Binding a bacterial flavodoxin domain-containing protein

This site on a bacterial flavodoxin domain-containing protein mixes greasy side chains with acidic and basic ones across helices, strands and loops. A binder must cover the nonpolar parts without leaving polar groups stranded away from water. Here the binder has 66 residues and three helices. All structures and outcomes are computed from modelled complexes rather than measured.

Target sequence: MKTLIVCASRYGSTLTIGRWIADRLPWGTVDVYPVDRAPGPEGYELIFLGGGVYDEGVSKEIISYARKNVDSLKNKRIVLFAVCLDTKGVYVPEGKFYGGWHYLNSLLELMKGFPPVYAGLLSGEINPKKLTETDYRLLKVFYGKILKRNITEVPYKTMMSKPEVWEFVEKVLARLEGGF

Starting binder: MSEEERAEKIEQFFRNIKETGKIPSPDDDDEPITLTPEEQESFVYLITQFGDPEAYDELLERYGLN

The two are predicted to dock like this:
Amino acid sequence: MKTLIVCASRYGSTLTIGRWIADRLPWGTVDVYPVDRAPGPEGYELIFLGGGVYDEGVSKEIISYARKNVDSLKNKRIVLFAVCLDTKGVYVPEGKFYGGWHYLNSLLELMKGFPPVYAGLLSGEINPKKLTETDYRLLKVFYGKILKRNITEVPYKTMMSKPEVWEFVEKVLARLEGGF
Amino acid sequence: MSEEERAEKIEQFFRNIKETGKIPSPDDDDEPITLTPEEQESFVYLITQFGDPEAYDELLERYGLN
Repeated sequence: MKTLIVCASRYGSTLTIGRWIADRLPWGTVDVYPVDRAPGPEGYELIFLGGGVYDEGVSKEIISYARKNVDSLKNKRIVLFAVCLDTKGVYVPEGKFYGGWHYLNSLLELMKGFPPVYAGLLSGEINPKKLTETDYRLLKVFYGKILKRNITEVPYKTMMSKPEVWEFVEKVLARLEGGF
Repeated sequence: MSEEERAEKIEQFFRNIKETGKIPSPDDDDEPITLTPEEQESFVYLITQFGDPEAYDELLERYGLN
């Protein structure tokens, strides 16, 4: 199944997760692109659209890609994912989303009438070596002033998990097999 | 508390910061932290990307929102 994975990634974690999805899919025809270099979905059968969460939703770049290509996407099998650290309670196996599933609302509204095969949240990471000076300082405020943790530096922290991504892929494959 | 109620409280907390540019202290005696316009724009993004379930539970506990 010819597959395209489009990732909107501020610090690279969404693109890394996109590559892990590609490695787990049981076929070799999978192309992974950052959103700013992604081709149109023409010629692909399965499309993954993923982005980091900004404010209360996925990044504007992945929304813009989907809007630009909506006519082609209507004839494709679509999988949505968002990358954030708070993924608990965001969806259940019955295809309903609770809590943070509003992060995908802009994409879901755009795809009203041709719903995705599957959608979900995947865990991200904090890598202080990749942060801008401003972003680093803000995380120090969050951990030091809001949470009152005793820290001197922003720590590396990852909730990124290959087993989590593998489970996500298995749910996608089950939906493709059982019809959607 | 339901997951939906939890999410609403967390989002309201950060929405208030985005609207006011101030981070309230959980302690009555401490002054709020004032964000610059640049910091205000980035702060909610960073926390929604980088706050984990443990961090959000700690936030709710410290602010008495749980």

Every swap is made in the binder and judged against the incumbent, the best design so far.

1. Binder I47, in helix 2, rests against target F142. Would I47V be preferred over the incumbent? No; neither is predicted to bind better, and the starting design stays. The variant has no reliable pose, so whether the shorter valine still reaches the ring is uncertain.

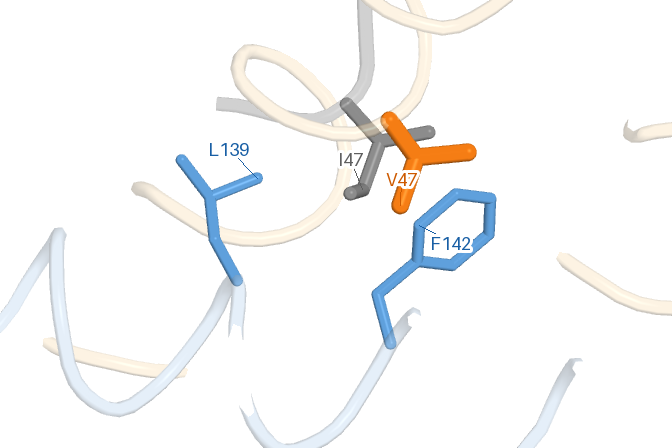
I47V near target L139 and F142, with the old side chain gray, the new one orange and target residues blue. Dashes in these pictures mark polar contacts in a single prediction; only those that persist from model to model count as bonds in the text.

2. In binder helix 2, E39 pairs with target R137 and touches L138, while E41 has no steady partner. In helix 3, E58 pairs with target R149. Would E39L/E41Y/E58M disrupt binding? Yes, predicted binding is weaker. No dependable pose emerges. Losing two salt bridges is a plausible cause, but no single swap can be blamed.

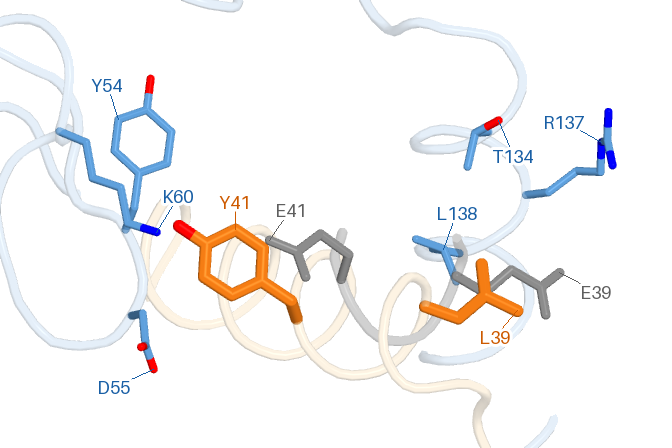
E39L/E41Y near target Y54, D55, R137 and L138.

3. Binder F50, in helix 2, sits among target Y11, E125, I126, L131 and L139. The binder's loop residue D52 touches target L85 and pairs with K157, and its E58 pairs with target R149. Is F50Y/D52T/E58R a stronger binder, a weaker one, or unchanged? About unchanged, by prediction, so the incumbent stays. The tyrosine meets target L85, I126 and L139, the threonine keeps L85, and the arginine hydrogen-bonds to the L147 backbone. New backbone bonds may offset the lost salt bridges.

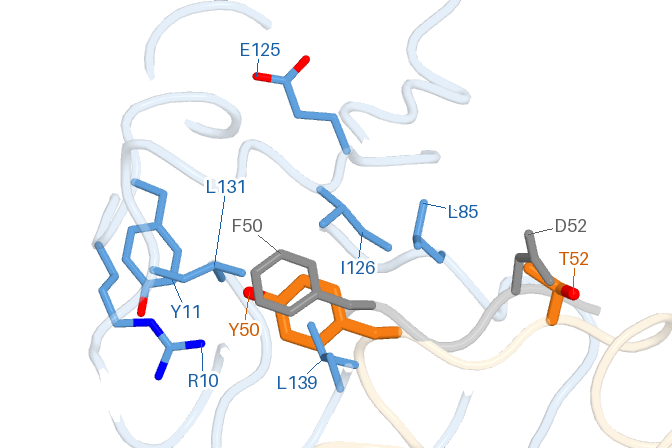
F50Y/D52T near target Y11, L85, E125, I126, L131 and L139.

4. Binder A7, in helix 1, lies against target G99. Is A7L expected to keep, gain or lose binding? It is likely to keep it, and the incumbent stands. Leucine also touches only target G99, so its extra bulk apparently finds little to cover.

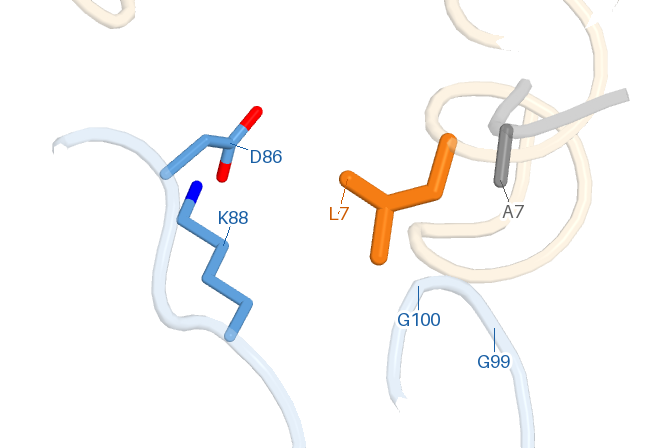
A7L near target D86, K88, G99 and G100.

5. Binder Y45, in helix 2, leans on target R10, V53 and Y54. Is binding preserved in Y45Q? It is predicted to be preserved and improved, and this becomes the incumbent. Glutamine hydrogen-bonds to target R10 and still touches Y54, while binder T48 gains a bond to the target D55 backbone. A slimmer, polar side chain may let the helix settle better here.

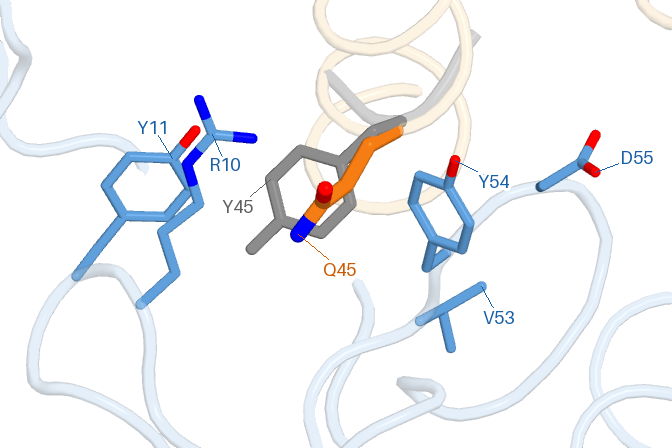
Y45Q near target R10, V53 and Y54.

6. Binder F50 still occupies the pocket formed by target Y11, E125, I126, L131 and L139. Would F50D be preferred over the incumbent? No, the incumbent is predicted to bind better. The variant cannot be placed reliably, but aspartate would probably leave a greasy cavity unfilled and put negative charge beside target E125.

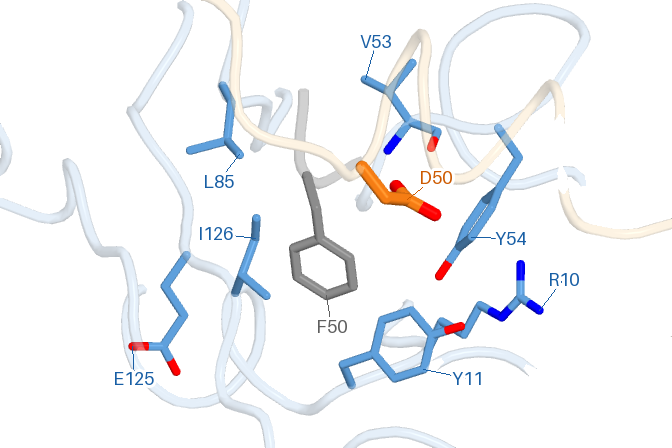
F50D near target Y11, L85, E125 and I126.

7. Binder Y63, in helix 3, covers target I146. Would Y63A disrupt binding? Yes, modelled binding falls. Without a trustworthy pose the reason is uncertain, though alanine is probably too short to shield that isoleucine.

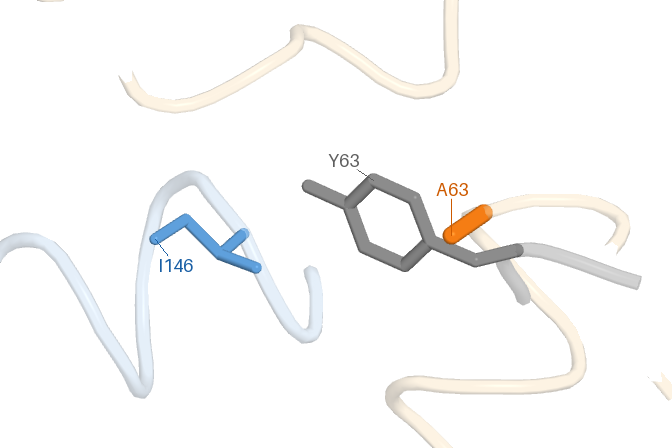
Y63A near target I146.

8. In binder helix 1, A7 now touches target Y98, and E11 lies against the like-charged target E56. In helix 3, R62 bonds to the target L147 backbone and touches L147 and K148. Is A7R/E11L/R62N stronger, weaker or unchanged? It is a stronger predicted binder, and all three swaps are carried forward. The arginine only grazes the target, the leucine rests on target E56, and the asparagine bonds to the backbone of target I146 and L147. Relief of charge repulsion and the extra bond may both help, but this trial cannot separate them.

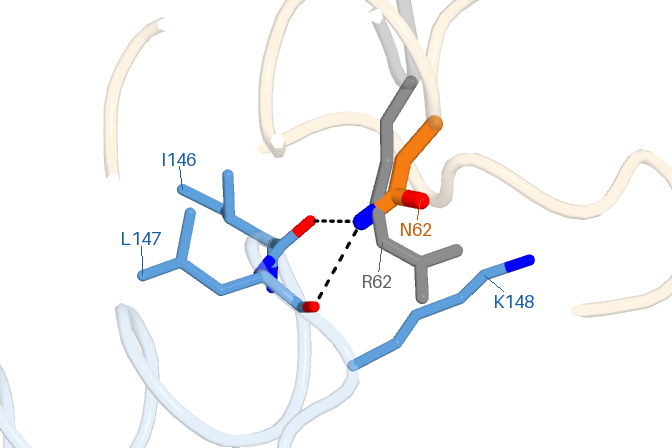
R62N near target I146, L147 and K148.

9. Binder A55, in helix 3, touches target F142 and L147. Is A55D expected to keep, gain or lose binding? A large gain is expected, and it becomes the incumbent. Aspartate keeps both contacts and adds salt bridges to target R149 and K157. The likely reason is that its short side chain fits the nonpolar surface while delivering negative charge to two basic neighbors.

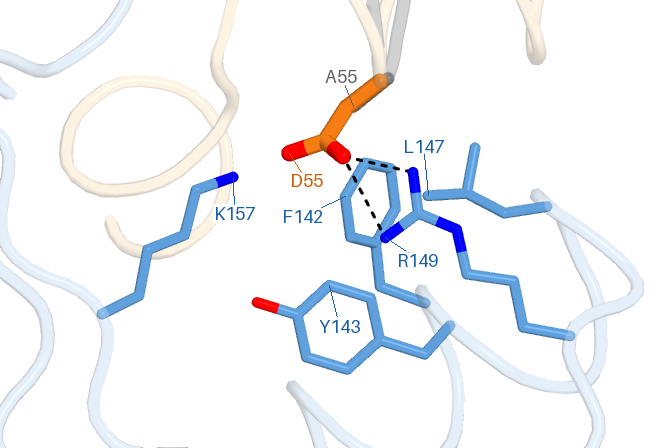
A55D near target F142, L147, R149 and K157.

10. Binder F50 remains among target Y11, E125, I126, L131 and L139. Is binding preserved with F50Y alone? No, predicted binding is greatly reduced. Tyrosine keeps most of these neighbors but loses target Y11, and binder R7 and Q49 each lose a hydrogen bond. The hydroxyl may be hard to accommodate in this setting. The same swap was tolerated in trial 3, with companion swaps and an earlier incumbent, so its cost seems to depend on context.

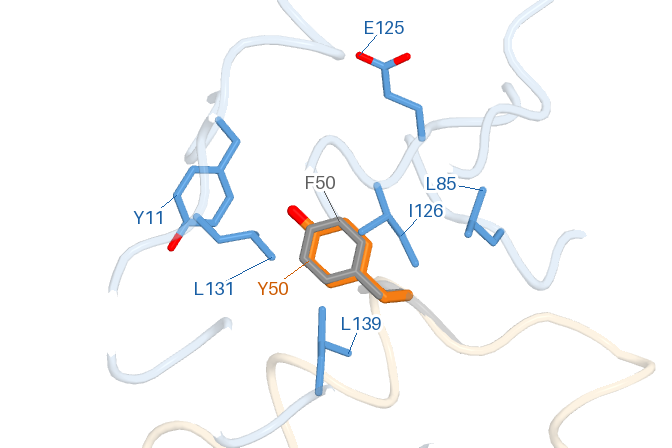
F50Y near target Y11, E125, I126, L131 and L139.

11. Binder L11 now lies against target E56 and W101. Would L11E be preferred over the incumbent? No, the incumbent is predicted to bind better. The restored glutamate leaves both residues and merely brushes target H102. This isolates one swap from trial 8 and suggests that leucine contributes, probably by covering the tryptophan without repelling target E56.

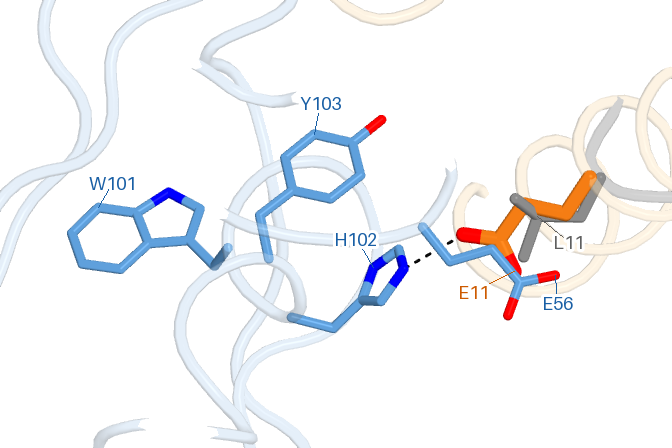
L11E near target E56, W101 and H102.

12. Binder R7 now touches target G100 and W101 and hydrogen-bonds to the G100 backbone and to H102. Binder L11 touches target E56 and W101, and binder N62 bonds to the target I146 and L147 backbone beside K148. Would R7K/L11A/N62H disrupt binding? Yes, severely, according to the prediction. The lysine pairs with target D86 instead, the alanine keeps only E56, and the histidine only K148. The lost hydrogen bonds and tryptophan contacts probably outweigh the new charge pairing, though each swap's share is unknown.

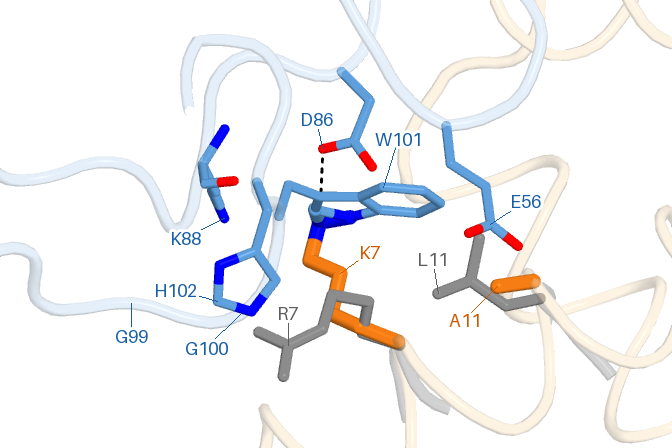
R7K/L11A near target E56, D86, G100, W101 and H102.

13. The incumbent's L11, in helix 1, touches target E56 and W101. Is L11P stronger, weaker or unchanged? It is a weaker predicted binder. Proline keeps target E56 but, like glutamate and alanine, loses W101, which may be their shared weakness. It could also distort the helix.

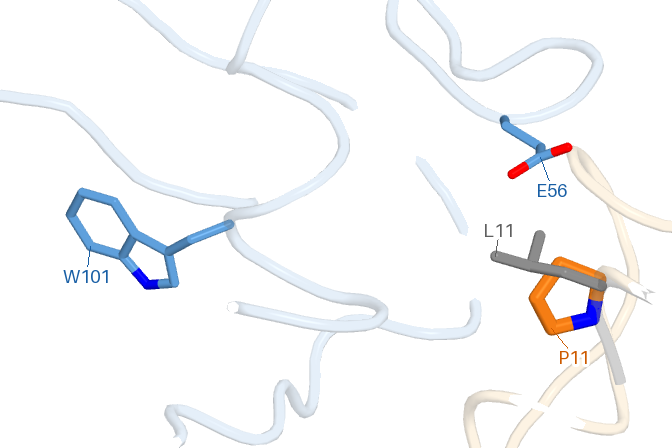
L11P near target E56 and W101.

14. In binder helix 2, S42 skims target L138, while Q49 bonds to the backbone of target V53 and V83 and touches Y54. In helix 3, L59 meets target I146. Is S42Y/Q49L/L59F expected to keep, gain or lose binding? A heavy loss is expected. No reliable pose is found. Leucine cannot make glutamine's side-chain hydrogen bonds, and the two new rings may crowd the interface, but these effects are not separated.

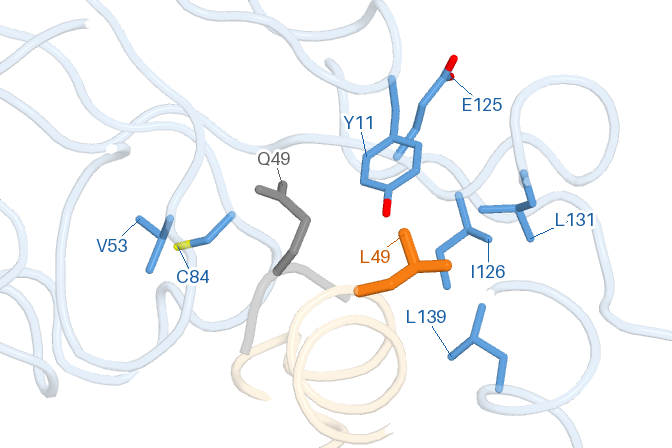
Q49L, with the variant laid onto the earlier design's pose, near target Y11, V53 and C84.

15. Binder E39 pairs with target R137 and touches L138. Is binding preserved in E39D? It is preserved and improved in the prediction, giving a new incumbent. Aspartate keeps the same partners, so its own contacts do not explain the gain. The shorter link may shift the binder a little: its F43 now reaches target V141 and its R6 pairs with target D86, although two hydrogen bonds are lost elsewhere.

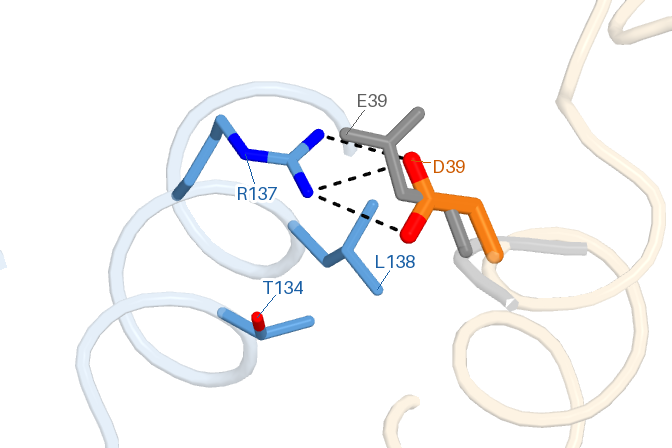
E39D near target T134, R137 and L138.

16. Binder T48, in helix 2, touches target D55 and hydrogen-bonds to its backbone. Would T48L be preferred over the incumbent? No, predicted binding favors the incumbent. Leucine meets target E56 and W101 instead, and binder K18 and V44 also lose touch with target D55. The small threonine and its hydroxyl probably help hold that target loop close.

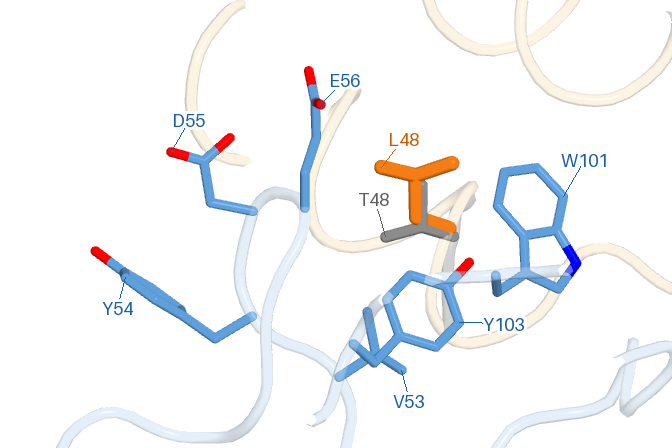
T48L near target D55, E56 and W101.

17. Binder G51, in the loop after helix 2, lightly contacts target L85, D86 and F142. Would G51I disrupt binding? Yes, modelled binding drops sharply. Isoleucine touches target F142 and makes a backbone bond with D86, but the binder's R6 and P53 lose target D86, and its F43 loses V141. A branched side chain may strain a turn that needs glycine's flexibility.

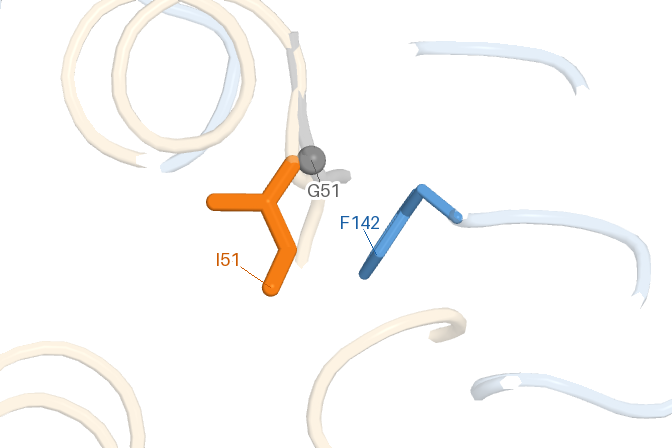
G51I near target F142.

18. Binder D52, in the same loop, touches target L85 and pairs with K157. Is D52T stronger, weaker or unchanged? Essentially no change is predicted, and the incumbent stays. Threonine touches both target residues without the salt bridge, so, in keeping with trial 3, that charge pair seems dispensable.

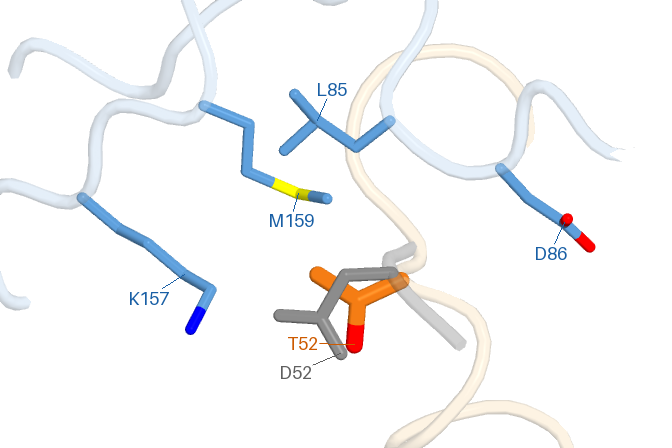
D52T near target L85, D86, K157 and M159.

The overall best is the incumbent from trial 15, carrying A7R/E11L/E39D/Y45Q/A55D/R62N. It is predicted to bind far better than the start, and its interface is modelled with confidence.

Final binder: MSEEERREKILQFFRNIKETGKIPSPDDDDEPITLTPEDQESFVQLITQFGDPEDYDELLENYGLN

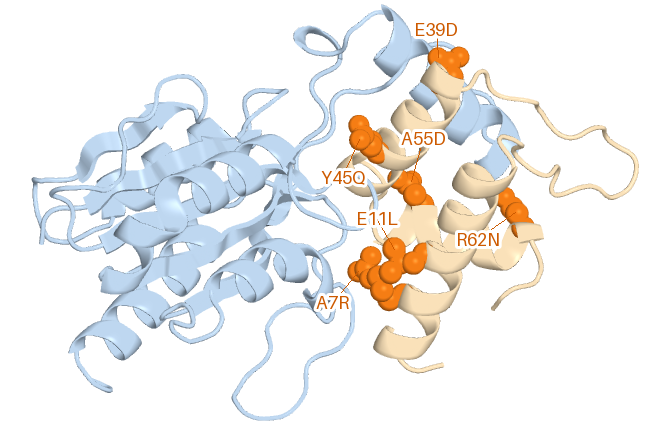
The final complex, with the target pale blue, the binder pale orange and side chains that differ from the start as orange spheres.

The predictions favor a nonpolar core on the binder: phenylalanine at 50 in the pocket by target I126, L131 and L139, tyrosine at 63 over target I146, and leucine at 11 near target E56 and the W101–H102 stretch. Binder F43, L46 and L59 add nonpolar cover in the model, though none is tested alone.

Around this core, the predictions favor short acids at binder 55 and 39, facing target R149 and R137, glutamine at 45 for target R10, and threonine at 48 for the target D55 backbone. Binder R7, Q49 and N62 are worth keeping, but the evidence comes only from combined swaps. Binder positions 47 and 52 appear to tolerate modest changes. The predictions argue against aspartate or tyrosine at binder 50, glutamate or proline at 11, trimming 63 to alanine, and bulky greasy replacements for T48 or G51.